Mutating a nanobody against a fern phytocyanin

The target was a phytocyanin domain-containing protein from the fern family Pteridaceae, and the sequence used may represent just one domain. The site lay across several of its strands and adjoining loops.

Target sequence: MEGGLPFLVLLLNLYVGLSAASTFKVGGDAGWALNVDMQAWADSQRFYPGDVLEFDYNKEAHDVVEVTEEGFERCTAEDAIATFRSGADRIALQTESTRYFICSVPGHCPAGMKVRIQTV

Starting nanobody: DVQLVESGGGLVQPGGSLRLSCAASGRTLSDYATGWFRQAPGKEREFVVAITNKGITVDAVSLEGRFTISRDNAKNTVYLQINSLRPEDTAVYYCASDGDNDSGYYSEDDDYDYWGQGTLVTVSS

Backbone model:
Amino acid sequence: MEGGLPFLVLLLNLYVGLSAASTFKVGGDAGWALNVDMQAWADSQRFYPGDVLEFDYNKEAHDVVEVTEEGFERCTAEDAIATFRSGADRIALQTESTRYFICSVPGHCPAGMKVRIQTV
Amino acid sequence: DVQLVESGGGLVQPGGSLRLSCAASGRTLSDYATGWFRQAPGKEREFVVAITNKGITVDAVSLEGRFTISRDNAKNTVYLQINSLRPEDTAVYYCASDGDNDSGYYSEDDDYDYWGQGTLVTVSS
Repeated sequence: MEGGLPFLVLLLNLYVGLSAASTFKVGGDAGWALNVDMQAWADSQRFYPGDVLEFDYNKEAHDVVEVTEEGFERCTAEDAIATFRSGADRIALQTESTRYFICSVPGHCPAGMKVRIQTV
Repeated sequence: DVQLVESGGGLVQPGGSLRLSCAASGRTLSDYATGWFRQAPGKEREFVVAITNKGITVDAVSLEGRFTISRDNAKNTVYLQINSLRPEDTAVYYCASDGDNDSGYYSEDDDYDYWGQGTLVTVSS
């Protein structure tokens, strides 16, 4: 078999998938901010139990609120599960789950400052 | 009356580990958030780690994952496991409990109404 891109990509993904637990900066280099496609960032990788999310942001401008699926879809923190605003939060992905995070500052979640994290 | 009592502090060598306990009376800790804070001499009190009533944990990025919180509901006790101890970890460690199970921020010390007296951890240099 020639070393084509699909085979190489599969081997790299398998190798990474067997690695130790990882820490992910939400939003990549831009961090937790406006004008970042958060869901594209999240969907470009896989999350496993033991992995850690780091939210890095200006605490004067943003927060991090874990919400239900409904809170995520409606951009409301009325039923917030957990609320953080240190500017540098580490949140452990302890089990297989789907978790949802928004910024509760008015206008930010509707503008795309939200993310769904699926841990497999 | 809500009372929190920390224990387990002491003198340890760099690279060592230590487990602190926070035993509560007057409330059931699993109904509230519980946080650990620390204060080194001459410095402001700083957030270390918290566990929510739902078991969600958050810790400070600057501590590099060396601090782990856990809760034993049967004993109404919260623990702080400190690994890879460094001289800069020398501080009085405080346990704190959320006042009303409200939507405050867990990293903010003014969102906690009940505090223990602290336990001293000294890491030799």

All structures and outcomes here were computed, with each verdict resting on a predicted interface rather than an experiment.

Initially, the binder's CDR2 and nearby framework met the target around D89 and R90, while CDR3 lay along target A82 to S86. Each variant was made from, and compared with, the best design so far, called the template. Mutated residues always belong to the binder, and numbering is sequential along each chain.

1. S103->F enlarged a CDR3 serine that had no steady contact with the target. The modelled interface improved, and the variant became the template. F103 rested against target T83, probably covering surface that serine could not reach.

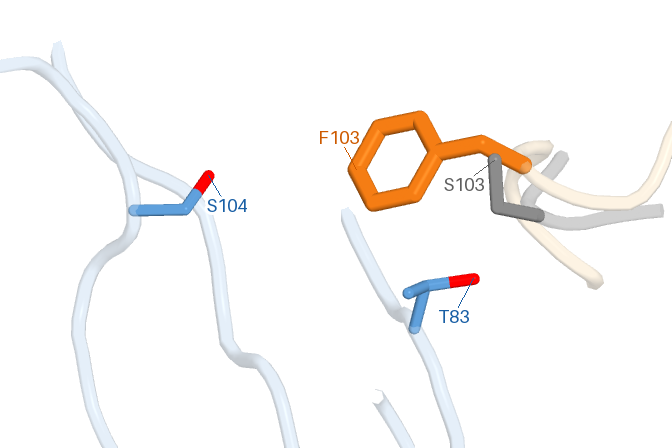
S103->F near target T83 and S104, with the old side chain gray, the new one orange and target residues blue. Only one of the repeated predictions is pictured each time, with dashes for its possible hydrogen bonds; the text counts only contacts that most of the models share.

2. T57->I altered a CDR2 threonine that grazed target R90, I91, A92 and Q94. The variant was far inferior by the score and could not be placed reliably. Those faint contacts do not explain so large a loss.

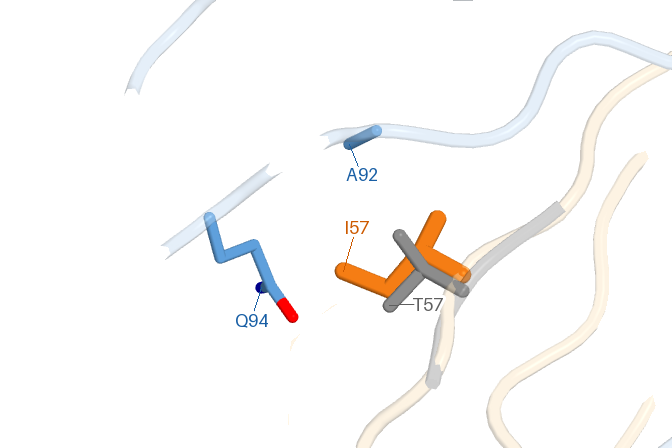
T57->I near target A92 and Q94.

3. G55->R and D59->Y came together in CDR2. G55 brushed target Q94, while D59 held target R90 through packing, a backbone hydrogen bond and a salt bridge. The pair was predicted to diminish binding sharply, leaving no dependable pose. Losing an acid and adding a positive charge may both have been unfavorable near R90, but their effects were not separated.

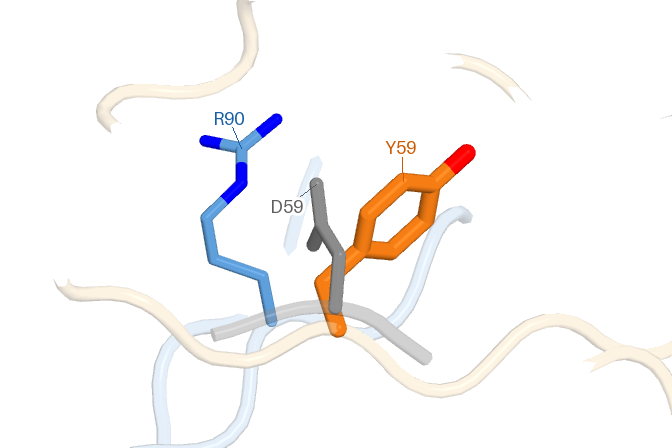
D59->Y beside target R90, with the variant overlaid on the earlier pose.

4. F103->N replaced the ring resting on target T83 with a small amide. The modelled interface deteriorated. N103 made no lasting contact, much like the original serine, suggesting that short polar side chains offered little here.

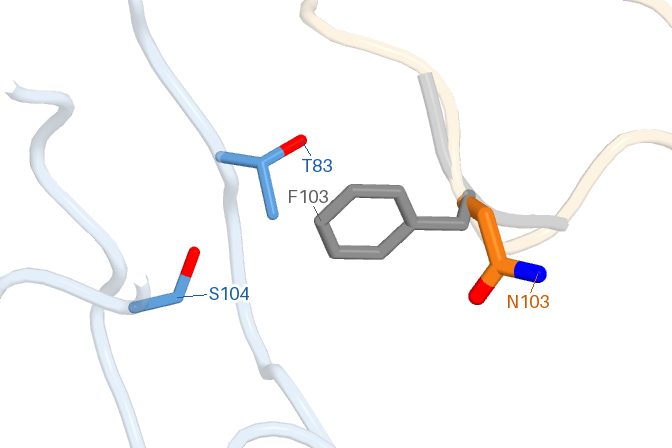
F103->N near target T83 and S104.

5. E108->D shortened a CDR3 acid that formed salt bridges with target K59 and R85. The score was essentially unchanged, and the template kept E108. D108 reached only R85, while binder Y106 gained packing against target T83. The bridge to K59 therefore seemed dispensable in this setting.

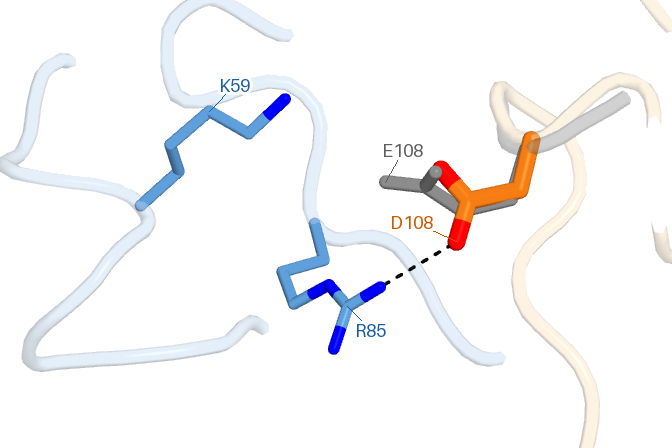
E108->D with target K59 and R85.

6. I56->V was paired with S107->T. In CDR2, I56 only skimmed the target, including I81 and F84; in CDR3, S107 lay against target S86 and hydrogen-bonded to its backbone. The variant was predicted to boost binding greatly and became the template. V56 settled on target A82, while T107 kept the S86 contacts, packed against target F84 and added a hydrogen bond to the backbone of R85. Threonine retains a hydroxyl and adds a methyl, which plausibly suited exposed backbone beside an aromatic ring, although either mutation could have driven the gain.

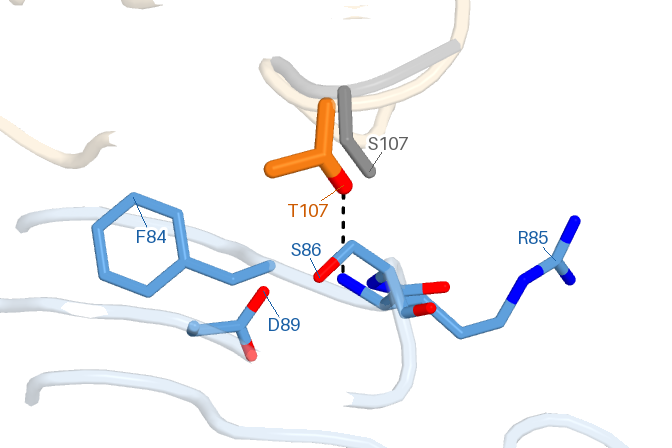
S107->T among target F84, R85, S86 and D89.

7. Y105->H and Y106->H changed neighboring CDR3 tyrosines. Y105 hydrogen-bonded to target D63 and nestled among D63, T83, F84 and R85; Y106 covered target A82 and F84 and paired its backbone with T83. The modelled interface deteriorated severely. H105 kept the same partners, whereas H106 lost F84 and gained another hydrogen bond to the T83 backbone. Binder G104 lost its bond to T83, although binder T52 and E108 gained packing. The smaller, more polar rings may have covered this surface less well.

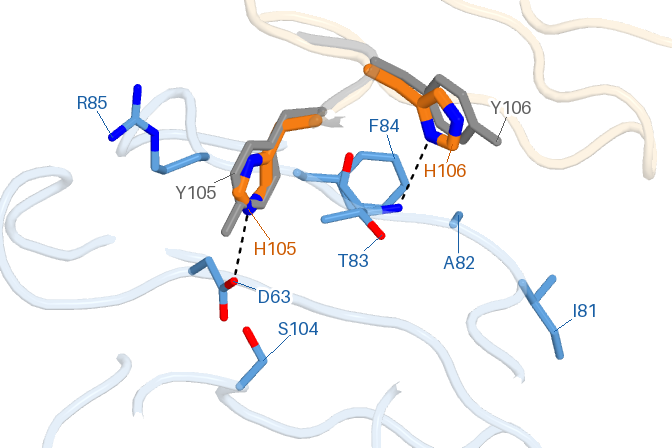
Y105->H and Y106->H with target D63, I81 to R85, and S104.

8. Y106->L and E108->R replaced the ring over target A82 and F84 and the acid bridging target K59 and R85. The variant was far inferior by the score. The nanobody sat differently, with L106 against target V52, R90 and A92, and R108 at target T83 and F84. Repulsion of arginine by the two basic residues was a plausible cause, though not tested alone.

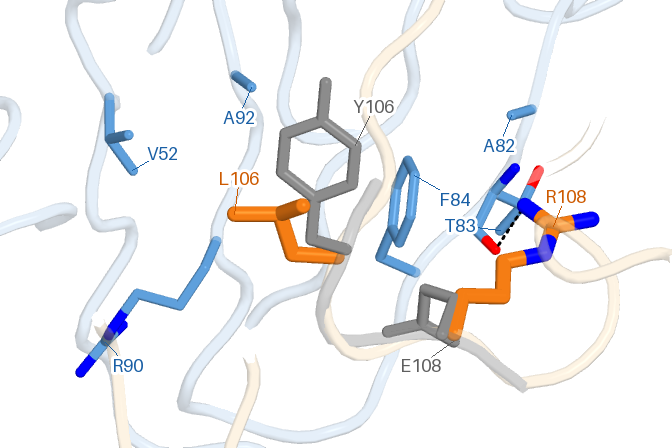
Y106->L and E108->R with target V52, A82, T83, F84, R90 and A92, the old binder overlaid on the new pose.

9. Y105->R exchanged the tyrosine lodged among target D63, T83, F84 and R85 for a flexible, positive side chain. It was predicted to diminish binding greatly, and no trustworthy pose emerged. Arginine could in principle pair with D63, but it lacks the ring and may have been repelled by R85.

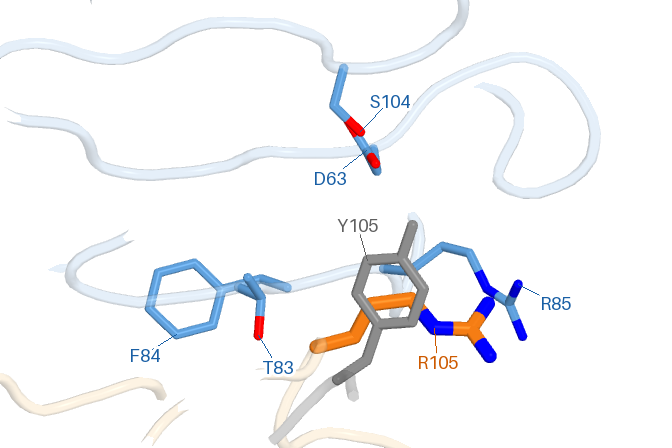
Y105->R overlaid on the earlier pose, near target D63, T83, F84 and R85.

10. Y105->L put an aliphatic residue in place of the same tyrosine, the hydrogen-bond partner of target D63. The modelled interface deteriorated drastically, and the nanobody's placement became uncertain. Hydrophobicity alone apparently could not replace a flat ring with a polar tip.

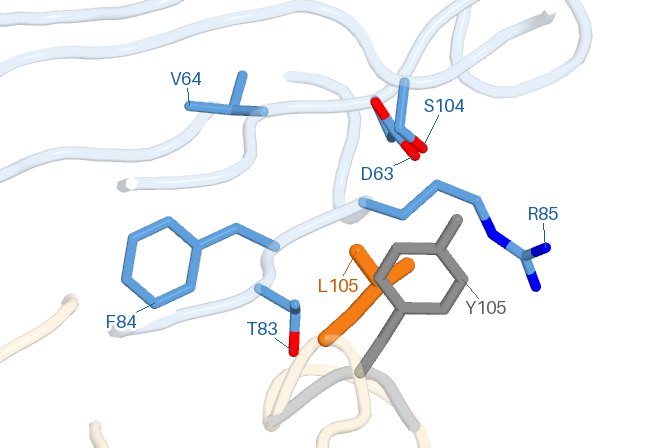
Y105->L overlaid on the earlier pose, near target D63, V64, T83, F84 and R85.

11. T52->N accompanied Y106->L. T52, in CDR2, lightly touched target I81 and A82, while Y106 lay over A82 and F84 with its backbone bonded to T83. The variant was superior by the score, and both mutations were carried forward. N52 hydrogen-bonded to the I81 backbone, L106 retained the T83 bond and F84 packing, and binder E108 gained packing on target R85. The longer amide may have supplied the advantage, though neither mutation was isolated. Position 106 evidently did not require a ring, which cast further suspicion on R108 in variant 8.

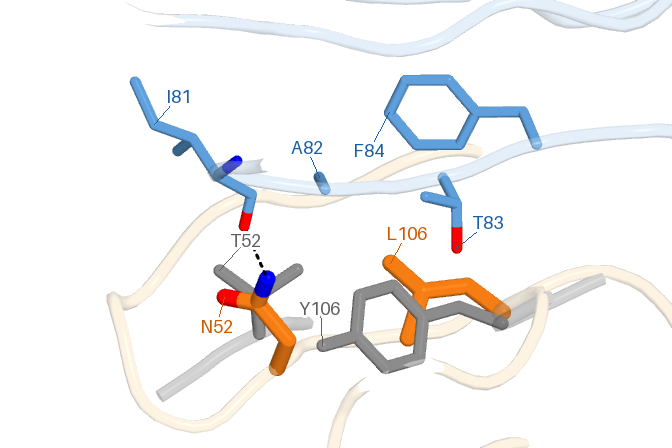
T52->N and Y106->L along target I81, A82, T83 and F84.

12. N52->I swapped the amide bonded to the backbone of target I81 for a branched hydrocarbon. It was predicted to diminish binding steeply. The nanobody adopted another pose, with I52 against target G50. Isoleucine's side chain cannot hydrogen-bond, unlike those of threonine and asparagine, so polarity probably mattered here.

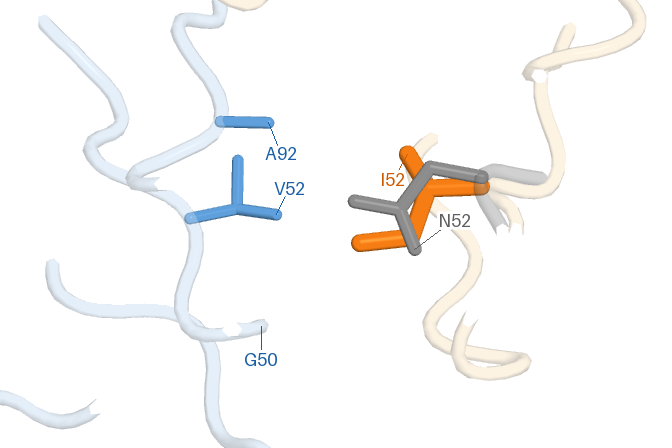
N52->I with target G50, V52 and A92, the old binder overlaid on the new pose.

13. D59->N and F103->N replaced the acid paired with target R90 and a ring that by now only grazed target T83. The variant was far inferior by the score and had no reliable pose. N103 had already been unfavorable alone, but the larger loss here suggested, in line with variant 3, that the charge of D59 also counted.

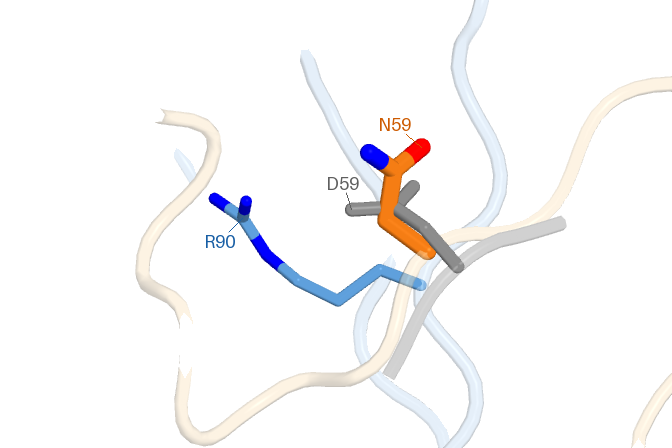
D59->N beside target R90.

14. Y105->F and E108->D removed the hydroxyl at target D63 and shortened the acid engaging target K59 and R85. The modelled interface deteriorated sharply. In a shifted pose, F105 merely brushed target F84, D108 had no steady partner, and binder G104 lost its bond to target T83. Because D108 had been tolerated on an earlier template, the missing hydroxyl was the likelier cause.

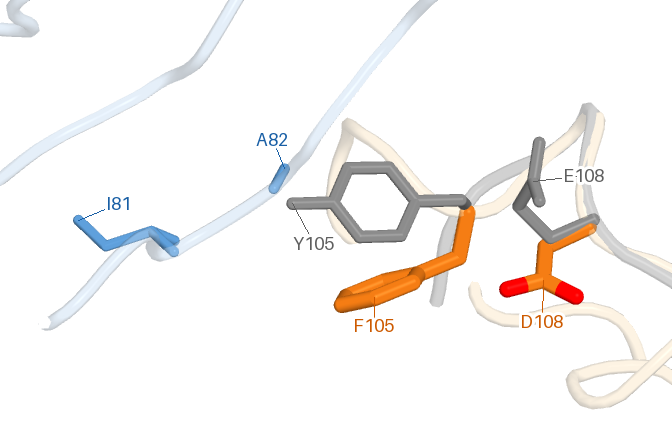
Y105->F and E108->D with target I81 and A82, the old binder overlaid on the new pose.

15. F103->M exchanged the ring skimming target T83 for a flexible nonpolar chain. Predicted binding stayed about level, and the template kept F103. M103 made only glancing contact with target A77 and E78, and binder G104 lost its bond to T83. Nonpolar bulk may have been sufficient here, although the contacts did not show why.

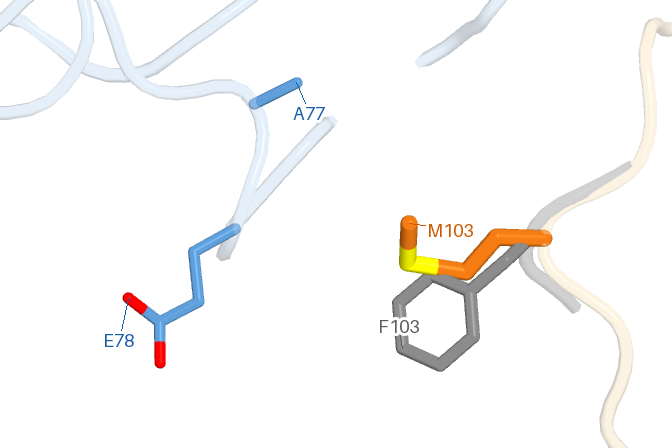
F103->M near target A77 and E78.

16. F103->L was combined with T107->P. F103 scarcely met target T83, whereas T107 pressed against target F84 and S86 and hydrogen-bonded to the backbone of R85 and S86. The pair was predicted to diminish binding severely, and no convincing pose was found. Proline lacks both a hydroxyl and a backbone NH and constrains the loop, making it the stronger suspect, though leucine was not tested alone.

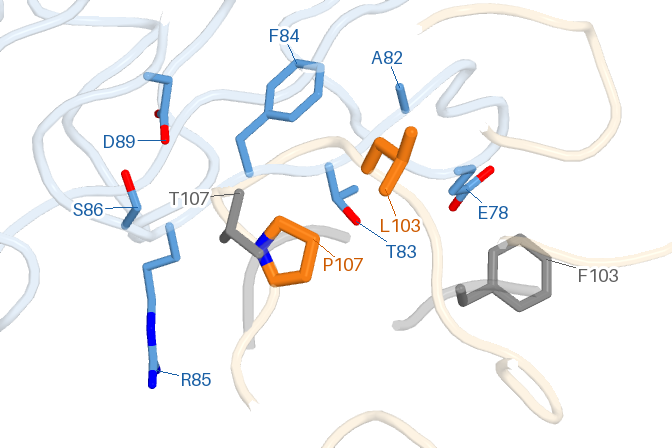
F103->L and T107->P overlaid on the earlier pose, near target E78, A82 to S86, and D89.

The best design overall was variant 11, carrying T52->N, I56->V, S103->F, Y106->L and S107->T. It was far superior to the start by the score, and its interface was predicted with confidence.

Final nanobody: DVQLVESGGGLVQPGGSLRLSCAASGRTLSDYATGWFRQAPGKEREFVVAINNKGVTVDAVSLEGRFTISRDNAKNTVYLQINSLRPEDTAVYYCASDGDNDFGYLTEDDDYDYWGQGTLVTVSS

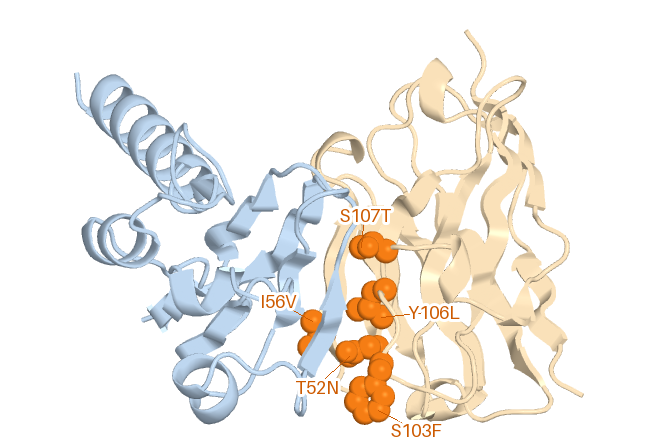
The final complex, with the target pale blue, the binder pale orange and side chains that differ from the start as orange spheres.

The predictions favored a binder that hydrogen-bonded along the target backbone from I81 to S86, using N52, G104, L106 and T107, and surrounded target F84 with V56, V58, Y105, L106 and T107. Position 105 called for tyrosine, apparently for both its ring and its bond to target D63. A polar amide suited position 52, a small hydroxyl-bearing residue suited 107, and sizeable hydrophobic side chains suited 103 and 106. Acids at 59 and 108 complemented target R90 and the K59/R85 pair, respectively, while framework V61, never mutated, added packing and a backbone bond at target A88.

The predictions disfavored replacing Y105, putting isoleucine at 52 or 57, and placing short polar residues at 103. On the less direct evidence of paired mutations, they also argued against removing either acid's negative charge or introducing proline at 107.